# Antibody Fv mutations at the interface with a PepSY domain-containing protein

The target was a PepSY domain-containing protein from Pseudomonadota.

Target sequence: MKSIKKWSVGTLTLLLLGNASLALAYKGEQYAKEATLTIEQARAVAVKAYPGDIVEEELEHKLGGSGLRYSFDIRANHITHEVEIDAKSGKVLRNERENSNED

Starting Fv, numbered sequentially along its heavy (H:) and light (L:) chains: VH: QVQLVQSGGGVVQPRRSLRLSCAASGFTFSSYDMHWVRQAPGKGLEWVAVINLYEDLIYYADSVKGRFTVSRDNSKNTLYLQMNSLRAEDTSVYYCARQDDDDDPSSNFFDNYLTWGQGTLVTVSS VL: QPVLTQPPSASGSPGQRVTISCSGSSSNIGGNSVNWYQQLPGTAPKLLIYSNDKRPSGVPDRFSGSKSGTSASLAISGLQSEDEAVYYCAAWDDGGGTPWVFGGGTKLTVL

Predicted starting complex, target first:
């Protein structure tokens, strides 16, 4: 009768693409266009500052520096550091052992 | 040359309001976090409020929370402090301050500091 | 109540060396840079030392700063009469939601 199958497929495809386009590759990706550094560049800076495995990452507005930073939790030898990289300058803003009460 | 020129101070009765202004020039105002810091006569420095460059991080000292409002108009390069329900203990010189950042690329350490306006006196007196 | 602890006063004679201490905690001085501000009578504070030990242009090298653990120190050598001022230490505080914390100030008298 009618091409209902064609319309239904087109509608589902658009909805799936719309939902997929809302997914973030990392927490705070919505701020990425404000950054000068990509998260890949920031990861490299952070691991150089504290060699280990990144267990958490975020791009966030935060007071100080340029106002935008990547925050990484990096674990090595049972010690986790919070390493924060200014998303515009690339400067290491923080590299400190994470307090067990502050996670 | 960086300048922060303050205005709006004066003598006011308790429970009244004042608005302080801080006019910025010589830098890109919209790129900086801005602070208010006050100093009661003969006393030390007390941080009052901050507004970030994006206007989405705004914090107050407990002593002024709910009474004071910090705001900015980036099109006019101006920082404001609206002070409501003023009390005698709010008598102070009020400083606006720009959050500065050391741009040395060799530093791995956070190097923020403040650049201060000239201050404006607010006296709350019956 | 200031968050950072400074002696309320200090004194010295011209040509001598004076130090001013500043004590904080792991959430401020322990994890962040220390700044020092000089406040001459009737004026706004002026940056004297930043990043623990760096001097802005125009600040003489007889002013020096240092940090160890949760404490910081300002040293003034070759003391001069124009050094008579109030000196404040300051640091960013990560732990309380209060960005800047200050010492109570040290009144330096030149005898």
């Amino acid at each position: 009768m009618k091409s209902i199958k064609k319309w239904s497929v087109g509608t589902l495809t658009l909805l799936l693409l719309g939902n997929a386009s809302l997914a973030l590759a990392y927490k705070g990706e919505q701020y990425a266009k404000e950054a000068t550094l990509t998260i890949e560049q920031a990861r490299a800076v952070a691991v150089k500052a504290y060699p280990g495995d990144i267990v958490e990452e975020e791009l966030e507005h935060k007071l100080g520096g340029s106002g935008l930073r990547y925050s990484f939790d990096i674990r090595a030898n049972h010690i986790t550091h919070e390493v924060e990289i200014d998303a515009k300058s690339g400067k290491v803003l923080r590299n400190e052992r994470e307090n067990s009460n502050e996670d | 040359q960086v300048q922060l020129v303050q205005s709006g101070g004066g003598v006011v009765q308790p429970r009244r309001s004042l608005r302080l202004s801080c006019a910025a020039s010589g830098f890109t105002f919209s790129s900086y976090d801005m602070h208010w810091v006050r100093q009661a006569p003969g006393k030390g420095l007390e941080w009052v409020a901050v507004i970030n460059l994006y206007e989405d991080l705004i914090y107050y000292a407990d002593s002024v929370k709910g009474r004071f409002t910090v705001s900015r108009d980036n099109s006019k390069n101006t920082l404001y402090l609206q002070m409501n329900s003023l009390r005698a203990e709010d008598t102070s010189v009020y400083y606006c301050a720009r959050q500065d950042d050391d741009d040395d690329p060799s530093s791995n350490f956070f190097d923020n500091y403040l650049t201060w306006g000239q201050g404006t006196l607010v006296t709350v007196s019956s | 109540q200031p968050v950072l602890t400074q002696p309320p006063s200090a004194s010295g004679s011209p040509g001598q060396r004076v130090t001013i201490s500043c004590s904080g905690s792991s959430s401020n001085i322990g994890g962040n840079s220390v700044n020092w501000y000089q406040q001459l009578p009737g004026t706004a504070p002026k940056l004297l030392i930043y990043s623990n030990d760096k001097r802005p242009s125009g600040v003489p090298d007889r002013f020096s700063g240092s940090k160890s653990g949760t404490s910081a120190s300002l040293a003034i050598s070759g003391l001069q009469s124009e050094d008579e001022a109030v000196y404040y230490c300051a640091a960013w505080d990560d732990g309380g939601g209060t960005p800047w914390v200050f010492g109570g100030g040290t009144k330096l008298t030149v005898l």

All structures and binding effects described here were computed, and none is an experimental observation.

## CDR-H2 and CDR-H3 along the target loop

Trial 1 introduced H:p.Asn52Ile/H:p.Phe110His into the starting Fv, the initial parent sequence. H:Asn52 had grazed target Leu63, while H:Phe110 had packed against target Gly64 and Leu93. Predicted binding was far weaker. The variant could not be placed reliably on the target, and the loss could not be assigned to either mutation.

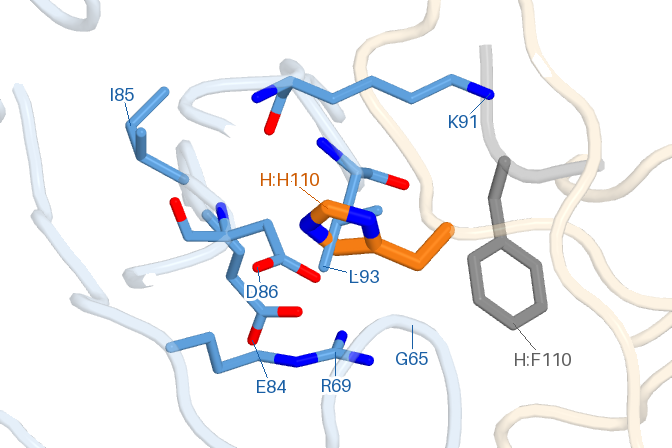
H:p.Phe110His overlaid on the parent pose near target Gly65, Arg69 and Leu93, with the old side chain gray, the new one orange and target residues blue. The close-ups each come from a single predicted structure, whose polar contacts are dashed; the discussion ignores those that don't recur across predictions.

Trial 2 tested H:p.Leu57Trp/H:p.Phe110Leu. H:Leu57 had lain across target His61, Lys62 and Leu63, and H:Phe110 against target Gly64 and Leu93. Predicted affinity fell sharply, and no dependable bound structure emerged. Tryptophan may have been too bulky for the space beside the target loop, although its effect was not isolated.

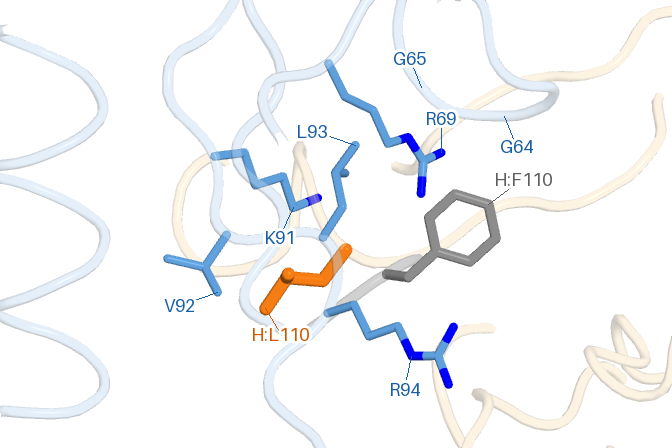
H:p.Phe110Leu overlaid on the parent pose near target Gly64, Gly65 and Leu93.

In trial 3, H:p.Tyr54Asp/H:p.Tyr59His replaced two CDR-H2 tyrosines. H:Tyr54 had hydrogen-bonded to target Glu34 and Lys88 and packed against Glu34 and His61, while H:Tyr59 had rested on target Leu63. The variant came out far behind in the prediction, with an uncertain binding mode. Aspartate would both remove the ring and bring negative charge toward target Glu34, but the histidine may also have contributed.

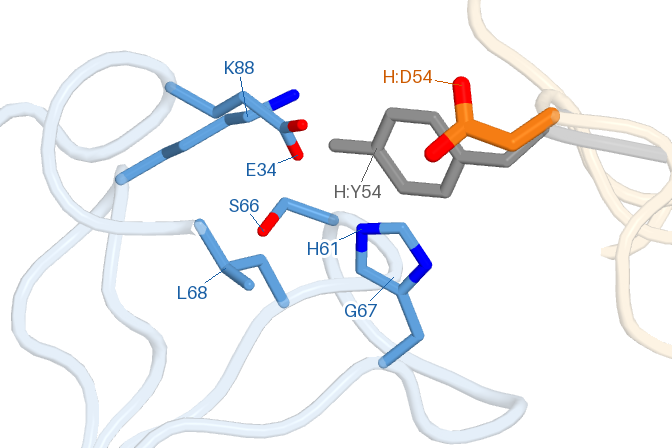
H:p.Tyr54Asp overlaid on the parent pose near target Glu34, His61 and Lys88.

Trial 4 combined H:p.Asn52Leu/H:p.Tyr54Trp, changing the asparagine at the edge of target Leu63 and the tyrosine bonded to target Glu34 and Lys88. The pair was predicted to weaken binding greatly, and its contacts could not be established. Tryptophan is aromatic but cannot reproduce the geometry of a tyrosine hydroxyl, which was one possible cause.

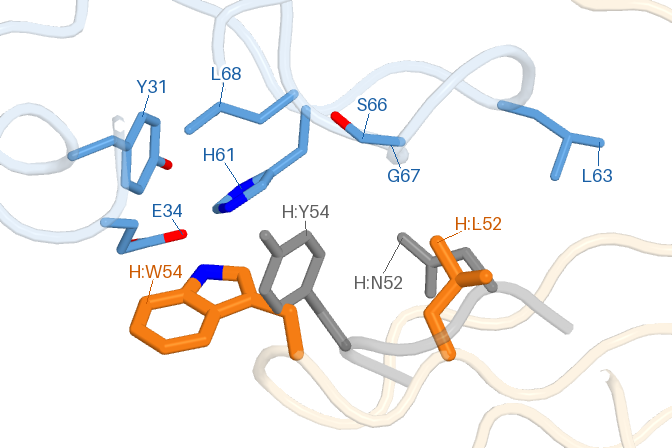
H:p.Asn52Leu/H:p.Tyr54Trp with target Tyr31, Glu34, His61 and Leu63.

Trial 5 introduced H:p.Asp56Arg/H:p.Asp101Leu. H:Asp56 had packed against and hydrogen-bonded to target His61. H:Asp101 had formed a salt bridge with target Lys91 while lying near the like charge of target Asp86. Predicted affinity fell, and the modelled placement was unreliable. Losing either polar interaction could have been responsible.

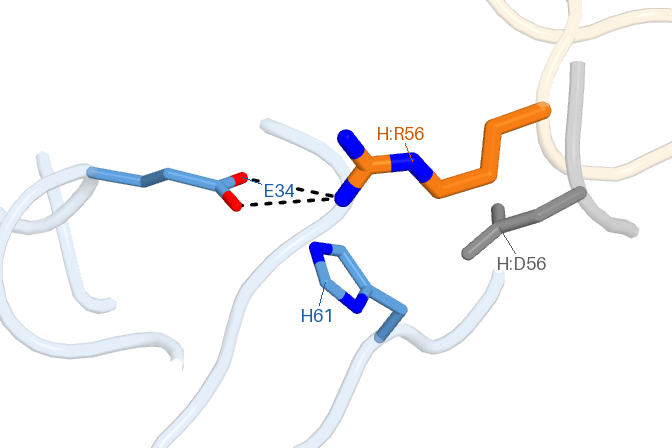
H:p.Asp56Arg with target Glu34 and His61.

## CDR-L1 and CDR-H2 at the interface margins

Trial 6 tested L:p.Asn32Tyr, at a CDR-L1 position with no persistent target contact. Predicted binding was stronger, and the mutation entered the parent sequence. L:Tyr32 made no persistent contact either, but H:Phe109 now packed against target Val92, Leu93 and Arg94. The benefit may therefore have been indirect, with the new ring influencing how CDR-H3 lay against the target.

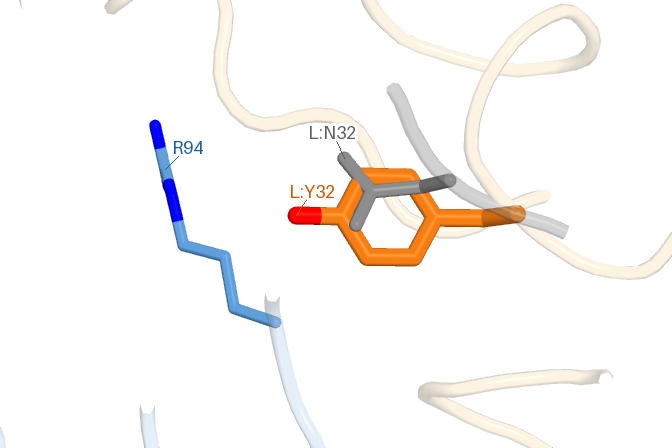
L:p.Asn32Tyr with target Arg94.

Trial 7 applied H:p.Asn52Leu alone to the new parent sequence, in which the asparagine lightly touched target His61 and Leu63. Predicted affinity fell steeply, leaving no trustworthy bound structure. Such slight contacts did not explain the loss. Because every variant with leucine or isoleucine here fared poorly, the small polar amide may have helped maintain the shape of CDR-H2. The result also showed that trial 4 could not be blamed simply on tryptophan.

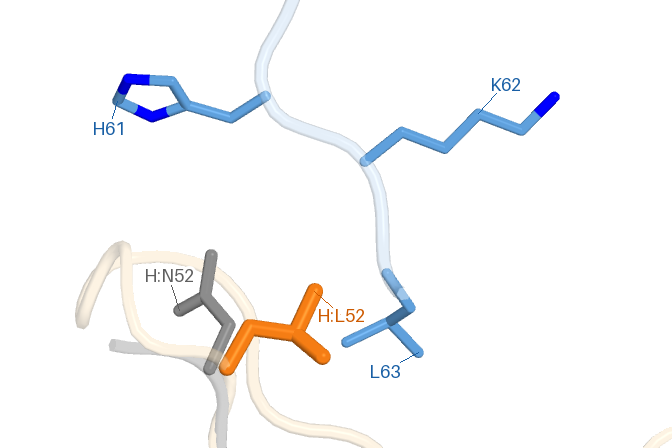
H:p.Asn52Leu overlaid on the parent pose near target His61, Lys62 and Leu63.

## CDR-H3 beside target Lys91 and Val92

Trial 8 introduced H:p.Phe109Gly/H:p.Phe110Ile. H:Phe109 had covered target Val92, Leu93 and Arg94, and H:Phe110 had contacted target Gly64. The variant came out ahead in the prediction, and both mutations were carried forward. The backbone of H:Gly109 hydrogen-bonded to target Lys91 and to the backbone of target Val92, while H:Ile110 packed against target Gly64 and Leu93. Glycine may have let the main chain approach closely enough to exchange ring packing for hydrogen bonds, although neither mutation was tested alone.

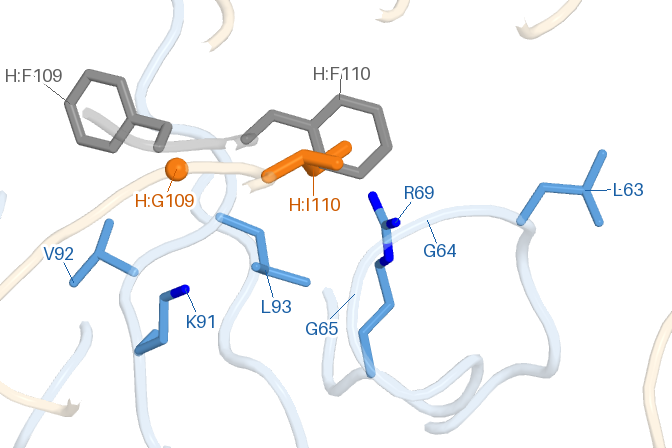
H:p.Phe109Gly/H:p.Phe110Ile with target Gly64, Lys91, Val92 and Leu93.

In trial 9, H:p.Asn108Trp replaced a residue that had only brushed target Lys91 and Val92. It was predicted to weaken binding. The indole did pack against target Val92, so the contacts offered no clear explanation. The cost of accommodating the large ring may have outweighed the added packing.

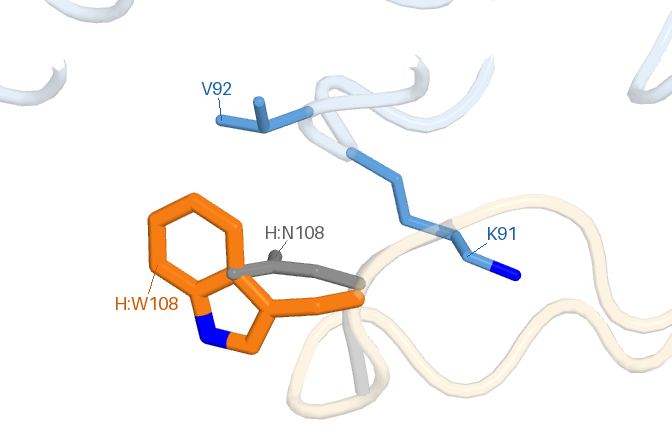
H:p.Asn108Trp with target Lys91 and Val92.

## CDR-H2 beside target Glu34 and Leu63

Trial 10 tested H:p.Tyr54Asn, changing the residue that linked target Glu34, His61 and Lys88. Predicted binding was much weaker, and the Fv had no well-defined position on the target. This single mutation isolated the importance of H:Tyr54. Asparagine can form hydrogen bonds, but probably lacked the reach and flat packing surface of tyrosine.

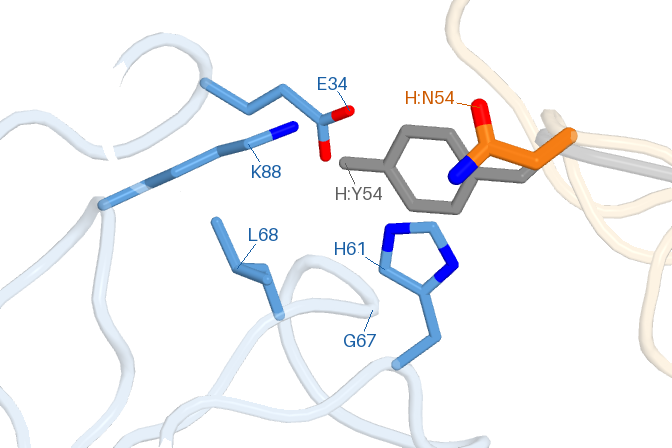
H:p.Tyr54Asn overlaid on the parent pose near target Glu34, His61 and Lys88.

Trial 11 combined H:p.Tyr54Gly/H:p.Asp104Ser. The tyrosine had engaged target Glu34, His61 and Lys88, whereas H:Asp104 in CDR-H3 had scarcely reached target Lys91. The variant came out far behind in the prediction and yielded no reliable contacts. Given trial 10, removal of the tyrosine was a plausible cause, and the effect of the serine remained unknown.

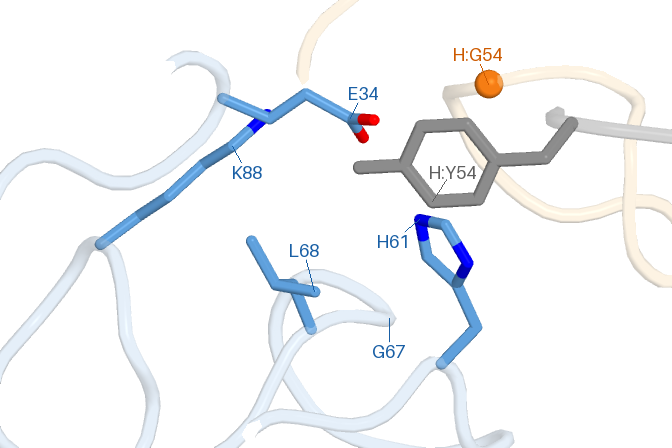
H:p.Tyr54Gly with target Glu34, His61 and Lys88.

Trial 12 introduced H:p.Tyr59Leu, where the ring had rested on target Leu63. Predicted affinity fell sharply. H:Leu59 still packed against the same residue, so simple loss of contact was not the explanation. A broad aromatic face may have enclosed target Leu63, or supported neighbouring Fv residues, better than a branched aliphatic side chain.

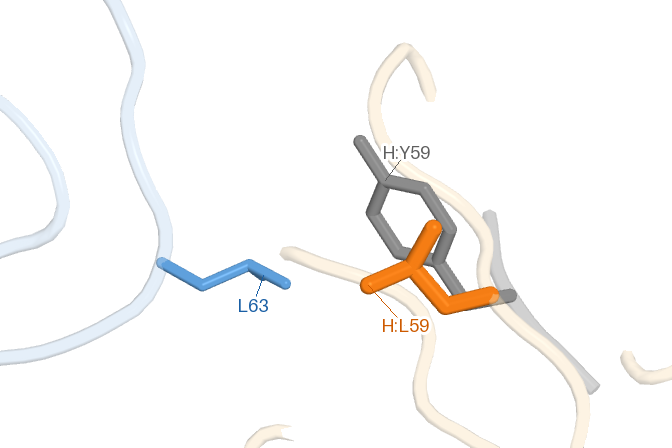
H:p.Tyr59Leu with target Leu63.

## CDR-H3 between target Gly65 and Asn95

Trial 13 tested H:p.Leu53Thr/H:p.Asn112Trp. H:Leu53 in CDR-H2 had grazed target Ser66 and Lys88. H:Asn112 had packed against target Gly64 and hydrogen-bonded to the backbone of Gly65. The pair was predicted to weaken binding greatly, and no convincing complex formed in the model. Glycines leave the target backbone accessible to a small amide, and tryptophan may have crowded that spot, although the threonine could not be excluded as a cause.

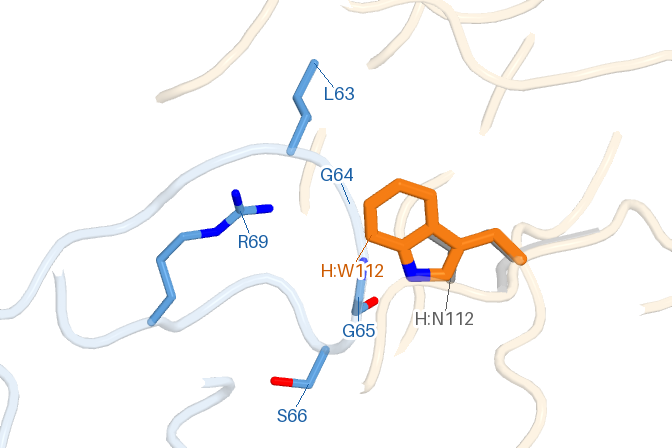
H:p.Asn112Trp overlaid on the parent pose near target Gly64, Gly65 and Arg69.

In trial 14, H:p.Asp104Glu/H:p.Pro105Gly changed residues in marginal contact with target Lys91. Predicted binding was far weaker. Neither replacement held a lasting target contact. H:Tyr54 gained packing against target Gly67, but H:Asp101 no longer lay against target Gly65 or near Asp86, and H:Gly109 lost its backbone bond to target Val92. Replacing rigid proline with flexible glycine may have loosened CDR-H3, though the two mutations were not separated.

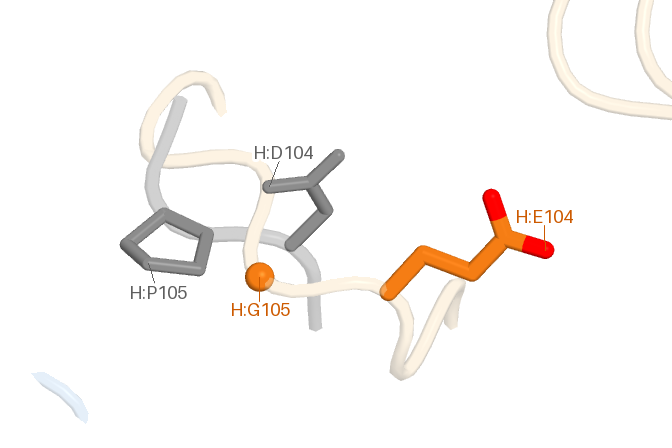
H:p.Asp104Glu/H:p.Pro105Gly with the parent overlaid on the variant pose and no target residue close enough to draw.

Trial 15 introduced H:p.Asp101Tyr/H:p.Asn108Tyr. H:Asp101 had touched target Gly65 near the negative charge of target Asp86, and H:Asn108 had brushed target Lys91 and Val92. Predicted affinity rose, and both mutations joined the parent sequence. H:Tyr101 packed against target Gly65 and Ser66. H:Tyr108 lay along target Val92, Arg94 and Asn95 and hydrogen-bonded to the Asn95 backbone, while H:Ser107 gained a hydrogen bond to target Lys91. Relief of charge repulsion and broader packing may both have helped. Neither tyrosine could be credited alone, but H:Tyr108 made a backbone bond that tryptophan had not made in trial 9.

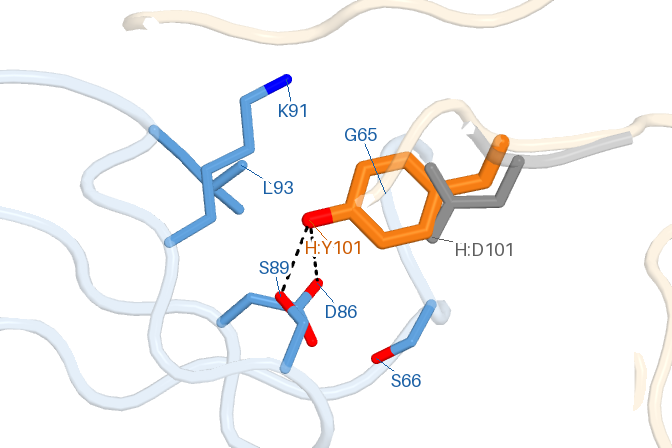
H:p.Asp101Tyr with target Gly65, Ser66, Asp86 and Lys91.

## CDR-H2 and the surrounding loops

Trial 16 combined H:p.Leu53Phe/L:p.Gly31Arg. H:Leu53 had lightly touched target Ser66, Gly67 and Lys88, and L:Gly31 had lacked a stable target contact. Predicted binding was essentially unchanged, and the parent sequence was retained. H:Phe53 packed against target Glu34, His61 and Gly67, while L:Arg31 formed a salt bridge with target Glu96 but approached the like charge of target Arg94. Other gains included a backbone hydrogen bond from H:Ser31 to target Lys88. Repulsion and the cost of desolvation may have offset the added contacts.

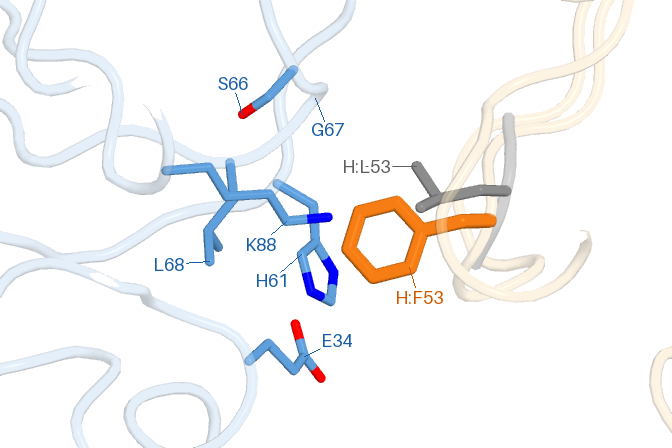
H:p.Leu53Phe with target Glu34, His61 and Gly67.

Trial 17 tested H:p.Tyr54Val/H:p.Gly109Asp. The tyrosine had hydrogen-bonded to target Glu34 and Lys88, and the glycine backbone to target Lys91 and Val92. The variant came out far behind in the prediction. H:Val54 kept only the packing against target His61, and H:Asp109 merely grazed target Lys91 and Leu93. H:Asp56 and H:Leu57 also lost contact with target His61. New CDR-H3 contacts with target Ser89 and Lys91 apparently did not compensate for the disruption in both loops.

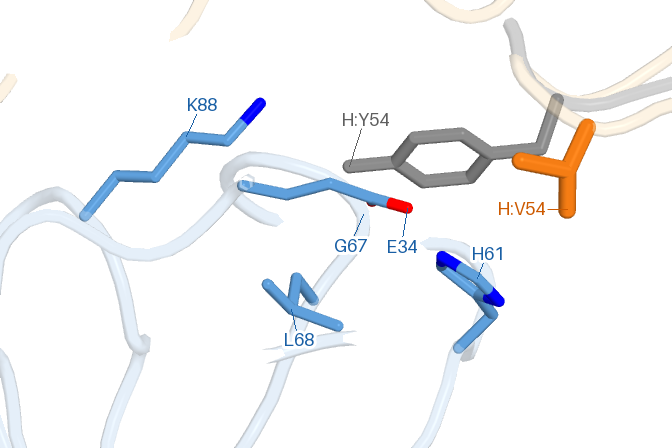
H:p.Tyr54Val with target Glu34, His61 and Lys88.

Trial 18 introduced H:p.Ser31Asp, at a CDR-H1 position without a persistent target contact. Predicted affinity stayed about the same, and the mutation was not kept. The aspartate likewise did not engage the target, which probably explained why the added charge mattered little.

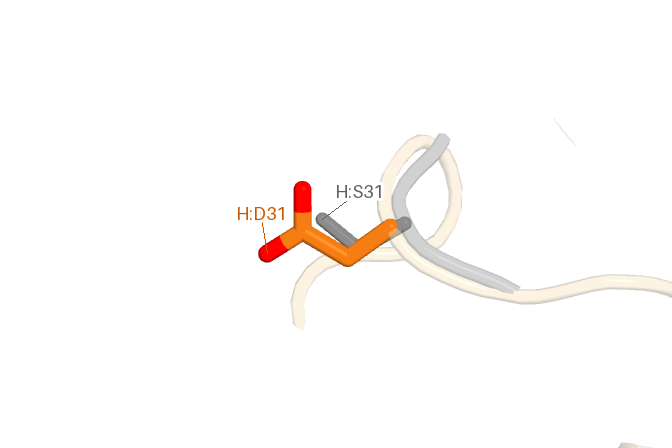
H:p.Ser31Asp, with no target residue close enough to draw.

## The whole interface

The best design was the variant from trial 15, carrying H:p.Asp101Tyr/H:p.Asn108Tyr/H:p.Phe109Gly/H:p.Phe110Ile/L:p.Asn32Tyr. Its predicted binding was far stronger than that of the starting Fv, and its interface was modelled with confidence.

Final Fv sequence: VH: QVQLVQSGGGVVQPRRSLRLSCAASGFTFSSYDMHWVRQAPGKGLEWVAVINLYEDLIYYADSVKGRFTVSRDNSKNTLYLQMNSLRAEDTSVYYCARQDYDDDPSSYGIDNYLTWGQGTLVTVSS VL: QPVLTQPPSASGSPGQRVTISCSGSSSNIGGYSVNWYQQLPGTAPKLLIYSNDKRPSGVPDRFSGSKSGTSASLAISGLQSEDEAVYYCAAWDDGGGTPWVFGGGTKLTVL

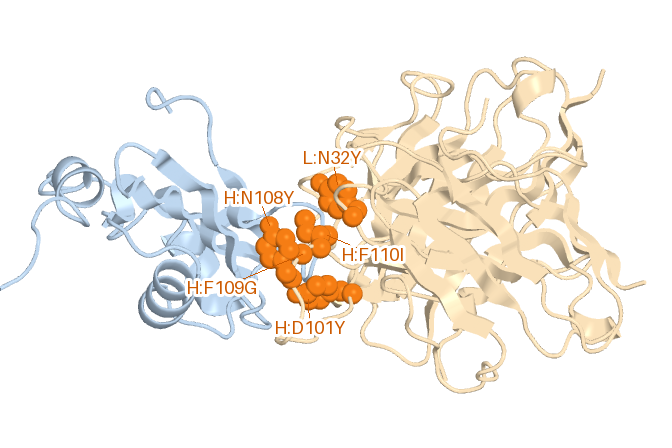
The final complex, with the target pale blue, the Fv pale orange and side chains that differ from the start shown as orange spheres.

In CDR-H2, the predictions favored keeping the starting residues. H:Tyr54 supplied a ring and a hydroxyl for target Glu34, His61 and Lys88, and every variant that replaced it came out far behind. H:Asp56 offered a hydrogen-bonding partner to target His61. Target Leu63 was surrounded by H:Val50, H:Leu57, H:Tyr59 and L:Trp92, and leucine was no substitute for H:Tyr59.

In CDR-H3, the predictions favored the paired tyrosines H:Tyr101 and H:Tyr108, and H:Gly109 for backbone bonding together with hydrophobic H:Ile110 against target Gly64 and Leu93. The small amide of H:Asn112 met the glycine-rich target loop. Target Lys91 was held by hydrogen bonds with H:Ser107 and the backbones of H:Asp102 and H:Gly109, and by a salt bridge with H:Asp111. L:Tyr32 was also favored, apparently as indirect support.

The predictions argued against leucine in place of H:Asn52 and tryptophan in place of H:Asn108. Paired mutations also suggested, less firmly, avoiding added bulk at H:Leu57 or H:Asn112, a charged side chain at H:Gly109, and removal of H:Pro105. Extra contacts alone did not ensure stronger predicted binding, and residues with little target contact were not necessarily free to change.